Client: The target is acetolactate synthase from Pasteurellaceae, possibly a single domain: MKNYQISISAQWRPETLERILRVVRHRGFVAVDLQSRLENQQVKMELTVQSERALSLLTNQLTKLYGVTDVSVISDEN

The starting antibody Fv is: VH: QVQLVQSGAEVKKPGASVKVSCKASGYTFIRNNINWMRQAPGQGLEWMGWIITFNGKPTYADKFQGRVTFTLDTSISTAYMELSRLRSDDTAVYYCARIADPGRDESGFDIWGQGTLVTVSS VL: DVVMTQSPLSLPVTLGQPASISCRSSQSLDEGGDNMDLHWYLQKPGQSPQLLIYEVSNRYSGVPDRFSGSGSGTDFTLKISRVEAEDVGVYYCMQDVNNRYTFGQGTKLEIK

Computed backbone of the complex, before any changes:
Amino acid sequence: MKNYQISISAQWRPETLERILRVVRHRGFVAVDLQSRLENQQVKMELTVQSERALSLLTNQLTKLYGVTDVSVISDEN
Amino acid sequence: QVQLVQSGAEVKKPGASVKVSCKASGYTFIRNNINWMRQAPGQGLEWMGWIITFNGKPTYADKFQGRVTFTLDTSISTAYMELSRLRSDDTAVYYCARIADPGRDESGFDIWGQGTLVTVSS
Amino acid sequence: DVVMTQSPLSLPVTLGQPASISCRSSQSLDEGGDNMDLHWYLQKPGQSPQLLIYEVSNRYSGVPDRFSGSGSGTDFTLKISRVEAEDVGVYYCMQDVNNRYTFGQGTKLEIK
């Protein structure tokens, strides 16, 4: 089980956080910590996830998600 | 009904450019990114790249970098692919396809345009 | 680049019999029991491709249950339990690596 910390920037919509978290769950990751802020119609999110899977399986899908403008890895842990 | 409708067949000479359109209907255009593929006669499918319909940011396959340009007109739900400096081996059917919405737990190219034949001959 | 290799490239099948198509990728995907981004398409004669199976084993809406997908690592299989006349066409596997897509060469299924 590995911990990953990622940063997501997205255009805000009422459903933005829910859609991100749905992708997290579908790709087999568990969200264990979430910080989000809404500024100037942008959502900035720092998310800590756990999984046995490679992080790219999540981040590749997040970059395809409507409204997501950036996905960055802050840290990963073995 | 959800569909992608492409512009009609084109005949071009080597060195020219072609611009193929792909108009979406039956869904919210900016929710699904558009990919471009081509298929030379009797050959398999080849991915050319994609464009993020939300912000217009393109990604091009290395083979086409420098020759292909993807653009959008979101006011008419239309994506465009322009291929320049055409060669005879660019003769192919060109397809647009949308990628399924990851926020709905689906993946793959779920809707394809009907294809546009581009013939390059001297 | 990721190379997707299909076999066989030509598949004549008697109507009503099963068919199996193999797809092998040049790269393994991640560890940890993944559902790899491996998809299957059918291109019927004179038509554009259509999605059959996404993420290895999920049938797309409207796809008959005689189609099934399986596999992991580098080896994937599409099976048709009973081939029907409407199944004629070219089958492609496709893989996504870092949002760059590659197709297999195609497998042409014909009724013999």
């Amino acid at each position: 089980m590995k911990n990953y910390q990622i940063s997501i920037s997205a255009q805000w919509r009422p459903e933005t956080l829910e859609r991100i978290l749905r992708v997290v769950r579908h790709r087999g990751f568990v969200a264990v910590d979430l910080q989000s802020r809404l500024e100037n119609q942008q959502v900035k999110m720092e998310l800590t996830v756990q999984s046995e899977r490679a992080l790219s399986l999540l981040t590749n899908q997040l970059t395809k998600l409507y409204g997501v403008t950036d996905v960055s890895v802050i840290s990963d842990e073995n | 009904q959800v569909q992608l409708v492409q512009s009609g067949a084109e005949v071009k000479k080597p060195g020219a450019s072609v611009k193929v359109s792909c108009k979406a209907s039956g869904y919210t255009f900016i929710r699904n990114n558009i990919n471009w593929m081509r298929q030379a006669p009797g050959q398999g499918l080849e991915w050319m790249g994609w464009i993020i319909t939300f912000n217009g940011k393109p990604t091009y396959a290395d083979k086409f970098q420098g020759r292909v340009t993807f653009t959008l007109d979101t006011s008419i739900s239309t994506a465009y692919m322009e291929l320049s400096r055409l060669r005879s081996d660019d003769t192919a059917v060109y397809y647009c396809a949308r990628i399924a919405d990851p926020g709905r737990d689906e993946s793959g190219f779920d809707i394809w345009g009907q294809g546009t034949l581009v013939t390059v001959s001297s | 680049d990721v190379v997707m290799t299909q076999s066989p490239l030509s598949l004549p099948v008697t109507l009503g019999q099963p068919a199996s198509i193999s797809c092998r990728s040049s790269q393994s995907l991640d560890e940890g029991g993944d559902n790899m981004d491996l998809h299957w398409y059918l291109q019927k004669p004179g038509q554009s491709p259509q999605l059959l199976i996404y993420e290895v084993s999920n049938r797309y809406s409207g796809v008959p249950d005689r189609f099934s997908g399986s596999g992991s690592g580098t080896d994937f299989t599409l099976k048709i339990s009973r081939v029907e006349a409407e199944d004629v066409g070219v089958y492609y596997c496709m893989q996504d690596v870092n949002n760059r897509y590659t197709f297999g060469q195609g497998t042409k299924l014909e009724i013999k």

Consultant: All structures and changes in binding here are computed predictions, not measurements.

Client: Numbering each chain sequentially, with H: for heavy, L: for light and no prefix for the target, what does L:D30L do?

Consultant: This mutant is predicted to bind better and becomes the template. The CDR-L1 aspartate has no stable partner, whereas leucine rests against L57, probably burying some nonpolar surface. A backbone hydrogen bond from H:G103 to R22 is lost.

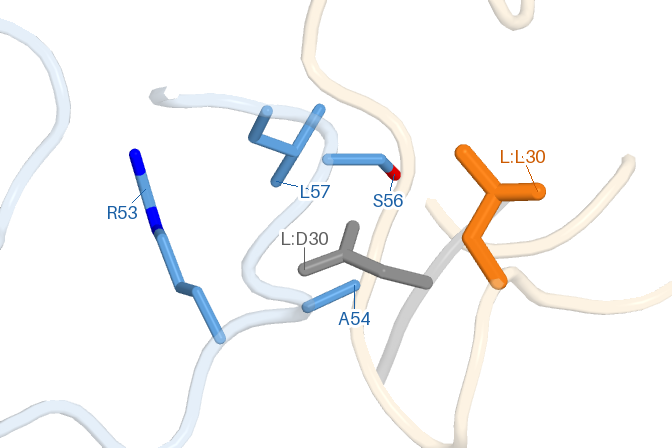
L:D30L near R53, S56 and L57, with the old side chain gray, the new one orange and target residues blue. Dashes in these pictures mark polar contacts in a single prediction; the text follows the consensus of the predictions, so the two can differ.

Client: What about H:N33Q in CDR-H1?

Consultant: It ranks higher and is carried forward. Both amides hydrogen-bond to the K64 backbone, and the bond between H:G103 and R22 returns. Glutamine's extra reach may let the loops settle differently, though its own contact does not explain the gain.

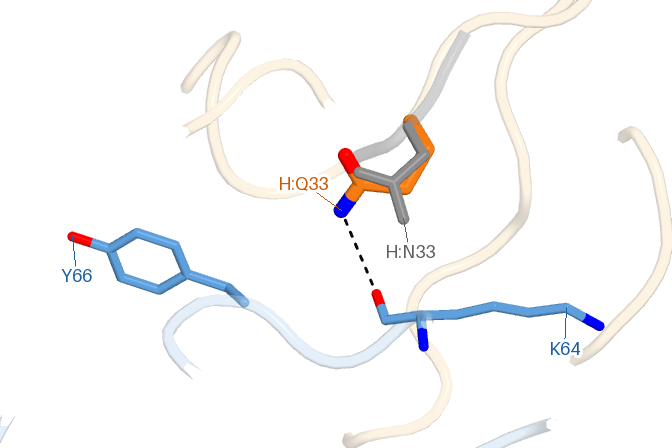
H:N33Q beside target residues K64 and Y66.

Client: How does H:E106V fare?

Consultant: It ranks far lower, so the template stands. The CDR-H3 glutamate only grazes Q61, and valine finds no lasting contact. H:P102 gains packing against Q61, while H:I99 loses its contact with K64. These small shifts do not readily explain so large a drop.

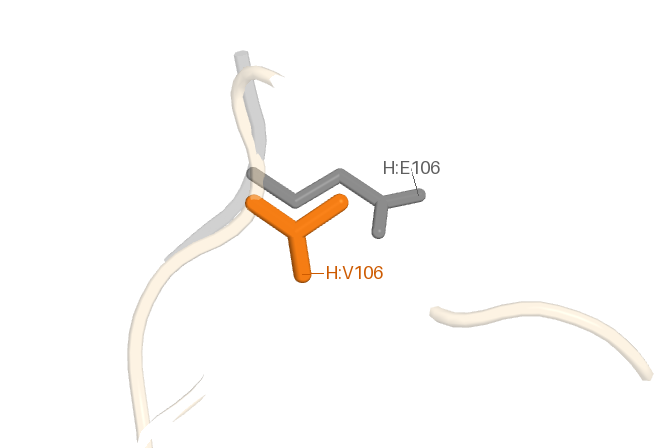
H:E106V, with no target residue near enough to draw.

Client: And H:R31P?

Consultant: Predicted binding is far worse. This CDR-H1 arginine forms a salt bridge with E15 and lies against Y66, despite the nearby positive charges of R13 and R19. The mutant cannot be placed reliably on the target. Proline removes the charge and reach, and may also distort the loop.

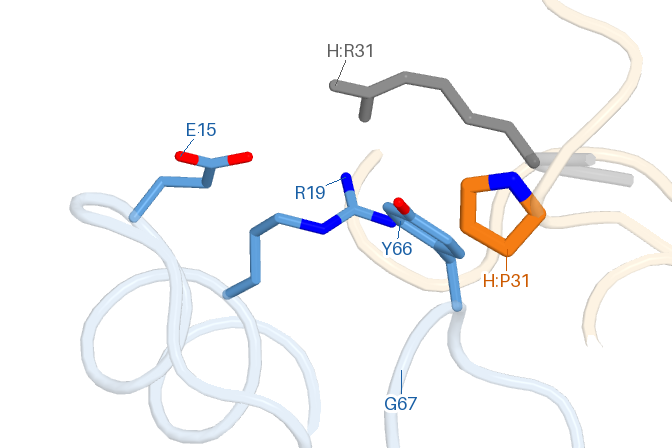
H:R31P overlaid on the template's pose, near E15, R19 and Y66.

Client: What happens with H:D101W in CDR-H3?

Consultant: The mutant ranks far lower. Aspartate makes a salt bridge with R19, while tryptophan leaves the binding arrangement uncertain. A bulky neutral ring is probably a poor replacement for a compact counter-charge.

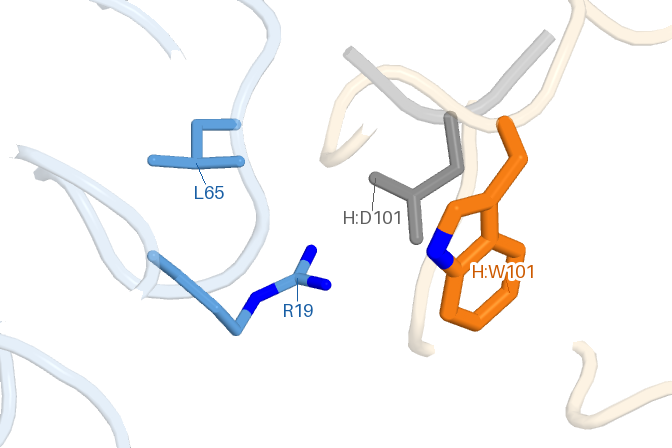
H:D101W overlaid on the template's pose, beside R19 and L65.

Client: What does L:N99H do in CDR-L3?

Consultant: It is predicted to bind far worse. Asparagine sits against N60 and hydrogen-bonds to T63 and K64; with histidine, no dependable complex emerges. Histidine is polar too, but its larger ring may not reproduce the amide's bonding geometry.

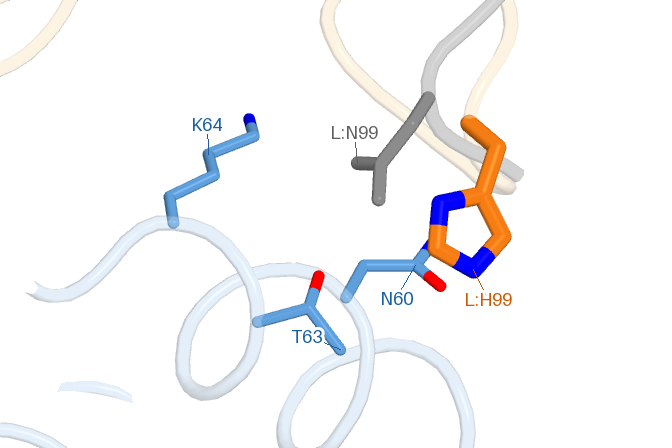
L:N99H with target residues N60, T63 and K64.

Client: Back in CDR-H3, how does H:D101E compare?

Consultant: It ranks far lower than the template. Glutamate keeps the charge that pairs with R19, yet the mutant has no well-defined placement. Together with the tryptophan result, this suggests that aspartate's short length matters and charge alone is insufficient.

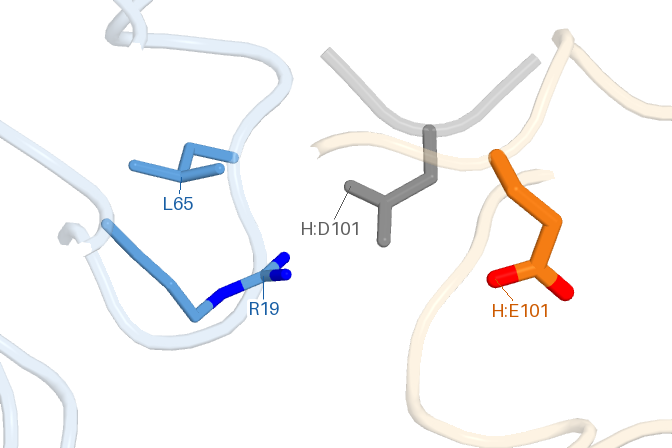
H:D101E superimposed on the template's pose, near R19 and L65.

Client: What about L:M36L?

Consultant: This one is predicted to bind worse, so methionine stays. From CDR-L1 it touches R27, R53 and L57, while leucine reaches only the first two. H:I99 also loses its contact with K64. The longer, unbranched methionine probably spans this patch more easily.

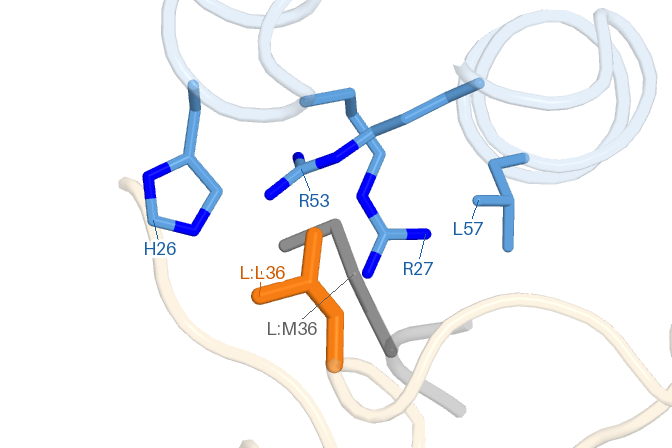
L:M36L among H26, R27, R53 and L57.

Client: And H:G103E?

Consultant: It ranks lower and is dropped. This CDR-H3 glycine makes a backbone hydrogen bond to R22. Glutamate instead makes one to H26, lies against R19 and L65, and forms a salt bridge with R19. However, H:D101 loses its own bridge to R19, and H:D105 switches from R22 to R27. The added acid seems to compete with an existing pairing, and new contacts with Q61 apparently do not compensate.

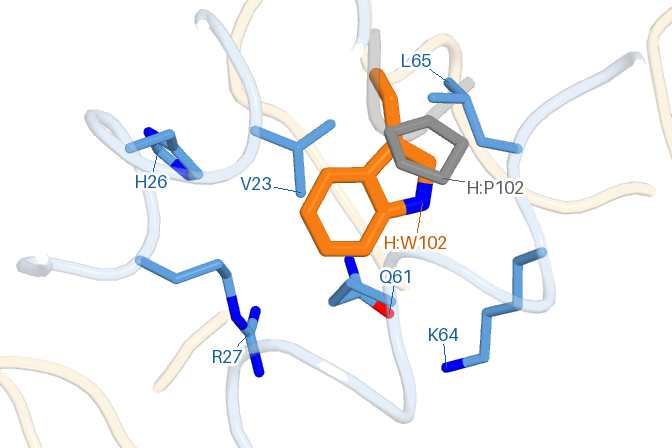
H:P102W overlaid on the template's pose, near H26, Q61, K64 and L65.

Client: Before moving on, what of H:P102W, which precedes H:G103E on the same template?

Consultant: It ranks far lower. Proline nestles against K64 and L65, whereas the tryptophan mutant has no trustworthy pose. The large ring may not fit, and CDR-H3 may need proline's rigidity.

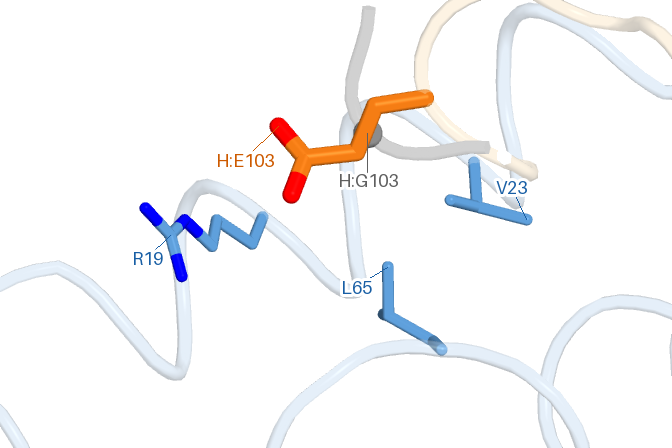
H:G103E beside R19, V23 and L65.

Client: How does L:D96Q do?

Consultant: Binding is predicted to be far worse. The salt bridge from this CDR-L3 aspartate to K64 becomes a hydrogen bond, and L:N99 loses its bond to T63. K64 appears to favor a full negative charge here over a neutral amide.

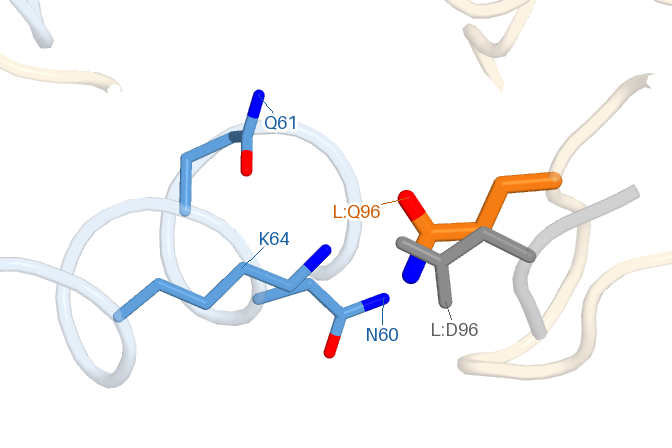
L:D96Q near N60, Q61 and K64.

Client: What is the effect of H:F54Y in CDR-H2?

Consultant: The mutant ranks far lower. Phenylalanine rests on Y66 and G67. Tyrosine keeps both, touches T69 and hydrogen-bonds to Q11, but H:P102 loses contact with L65. Accommodating the hydroxyl may shift the antibody, although the local contacts alone do not explain the drop.

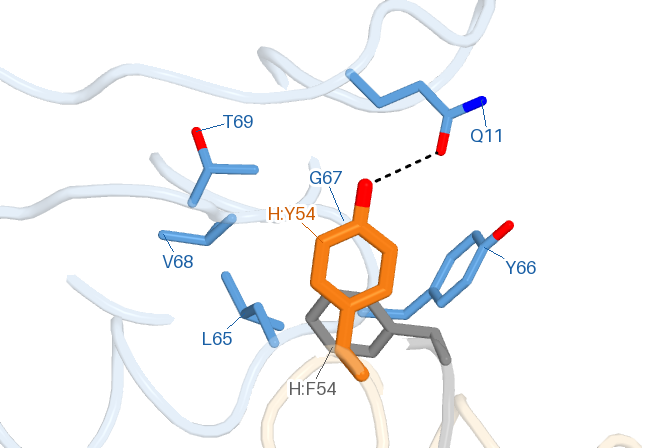
H:F54Y with Q11, Y66, G67 and T69.

Client: And H:I99E in CDR-H3?

Consultant: It is predicted to bind better and becomes the template. Like isoleucine, glutamate lies along K64, but it adds a salt bridge, plausibly satisfying both the lysine's hydrocarbon stem and its charged tip. L:N99 gains packing against K64 and a bond to the N60 backbone, while H:G103 loses its bond to R22.

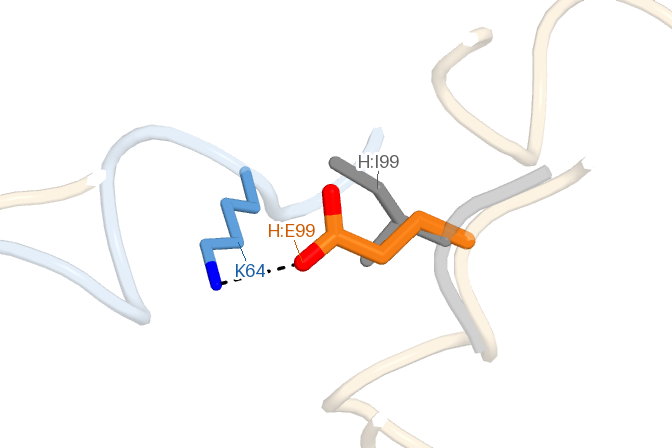
H:I99E beside target residue K64.

Client: What if H:F54Y is combined with L:E55M?

Consultant: The pair ranks lower, and neither is kept. Tyrosine bonds to Q11 but gives up the contacts phenylalanine now has with V68 and T69. In CDR-L2, methionine still touches H26 but lacks glutamate's hydrogen bond to it and salt bridge to R27. L:D34 also loses a bridge to R53, while L:M36 gains packing against R53 and L57. Lost charge pairing may contribute, but the two substitutions' shares cannot be separated.

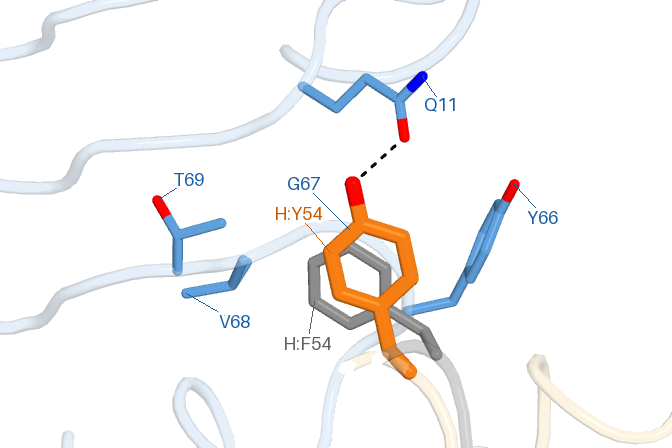
H:F54Y near Q11, Y66, V68 and T69.

Client: What does H:I52K do?

Consultant: It ranks about the same, leaving the template unchanged. The CDR-H2 isoleucine just brushes T63, whereas lysine lies against it and hydrogen-bonds to its backbone. L:N99 loses its own bond to T63, so the effects may cancel.

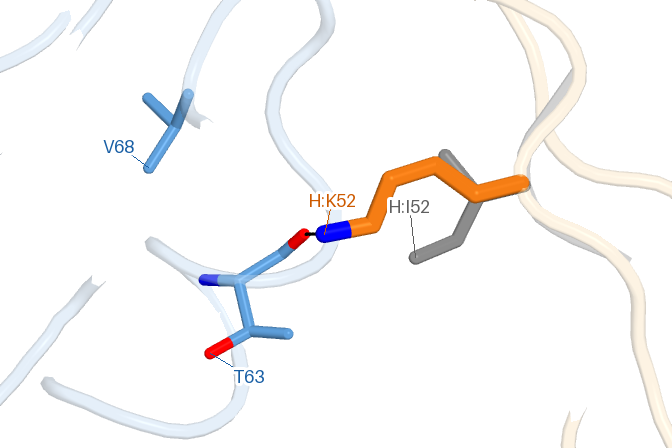
H:I52K beside T63 and V68.

Client: How about L:Y101Q?

Consultant: Predicted binding is essentially unchanged, and tyrosine stays. It hydrogen-bonds to K64 from CDR-L3, while glutamine scarcely reaches that residue. The bond seems dispensable, perhaps because K64 already has two acidic partners.

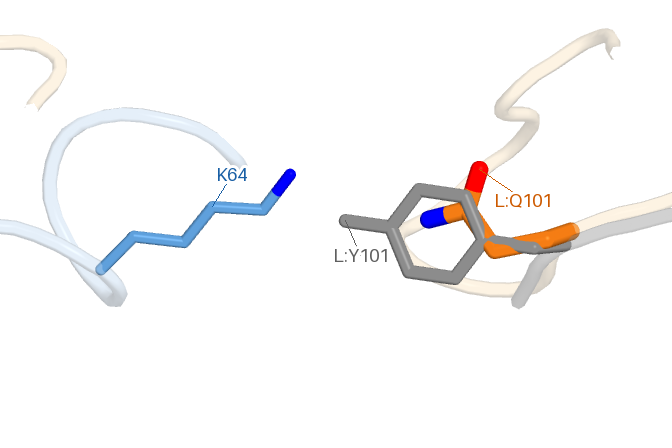
L:Y101Q next to target residue K64.

Client: And H:Q33N together with H:I52K?

Consultant: This mutant ranks higher, and both substitutions are kept. Asparagine retains the bond to the K64 backbone but loses glutamine's packing there. Lysine, replacing a glancing contact with T63, now bonds to the backbones of T63, L65 and V68. H:F54 gains contact with Q11, and L:N99 loses its bond to T63. Since lysine alone makes little difference and glutamine is favored in an earlier template, the benefit seems to depend on context: the shorter amide may leave lysine room to reach the backbone carbonyls.

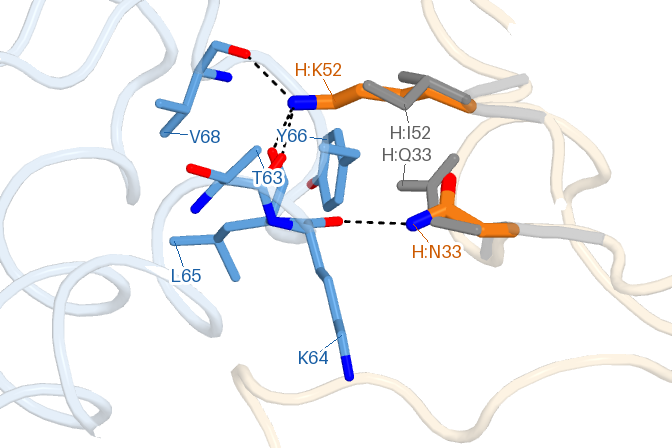
H:I52K and H:Q33N with T63, K64, L65 and V68.

Client: Which design ranks highest overall?

Consultant: That last mutant, which is predicted to bind far better than the start. It differs from it by L:D30L, H:I52K and H:I99E: VH: QVQLVQSGAEVKKPGASVKVSCKASGYTFIRNNINWMRQAPGQGLEWMGWIKTFNGKPTYADKFQGRVTFTLDTSISTAYMELSRLRSDDTAVYYCAREADPGRDESGFDIWGQGTLVTVSS VL: DVVMTQSPLSLPVTLGQPASISCRSSQSLLEGGDNMDLHWYLQKPGQSPQLLIYEVSNRYSGVPDRFSGSGSGTDFTLKISRVEAEDVGVYYCMQDVNNRYTFGQGTKLEIK

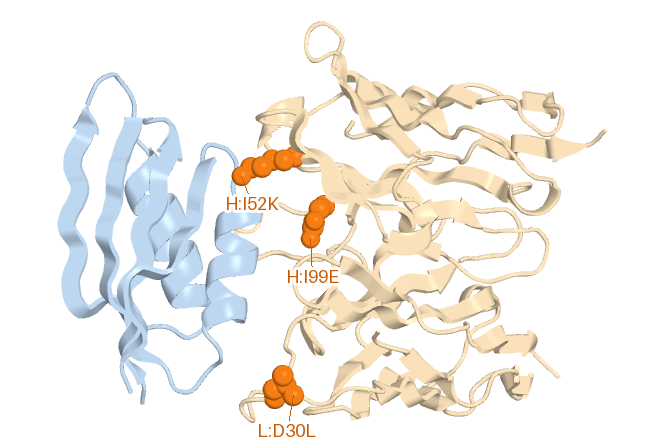
The final complex, with the target pale blue, the binder pale orange and side chains that differ from the start as orange spheres.

Client: So what does this target want from a binder?

Consultant: The predictions favor well-placed acids facing its basic residues: H:E99 and L:D96 at K64, a short aspartate at H:101 for R19, H:D105 at R22 and R25, and L:D37 and L:E55 at R27. Around K64 they favor small amides at L:99 and H:33, the latter paired with H:K52 bonding to the target's backbone.

Packing comes from H:F54 and H:R31 on Y66, H:P102 on K64 and L65, and L:M36 on R27. Leucine is preferred to aspartate at L:30, although its L57 contact is not evident in the final model, and glutamate to valine at H:106, for unclear reasons.

The predictions argue against larger residues at H:101 through H:103 or L:99, proline at H:31, tyrosine at H:54, leucine at L:36 and neutralizing L:D96. An added contact is not enough to improve predicted binding, especially where it displaces an existing salt bridge.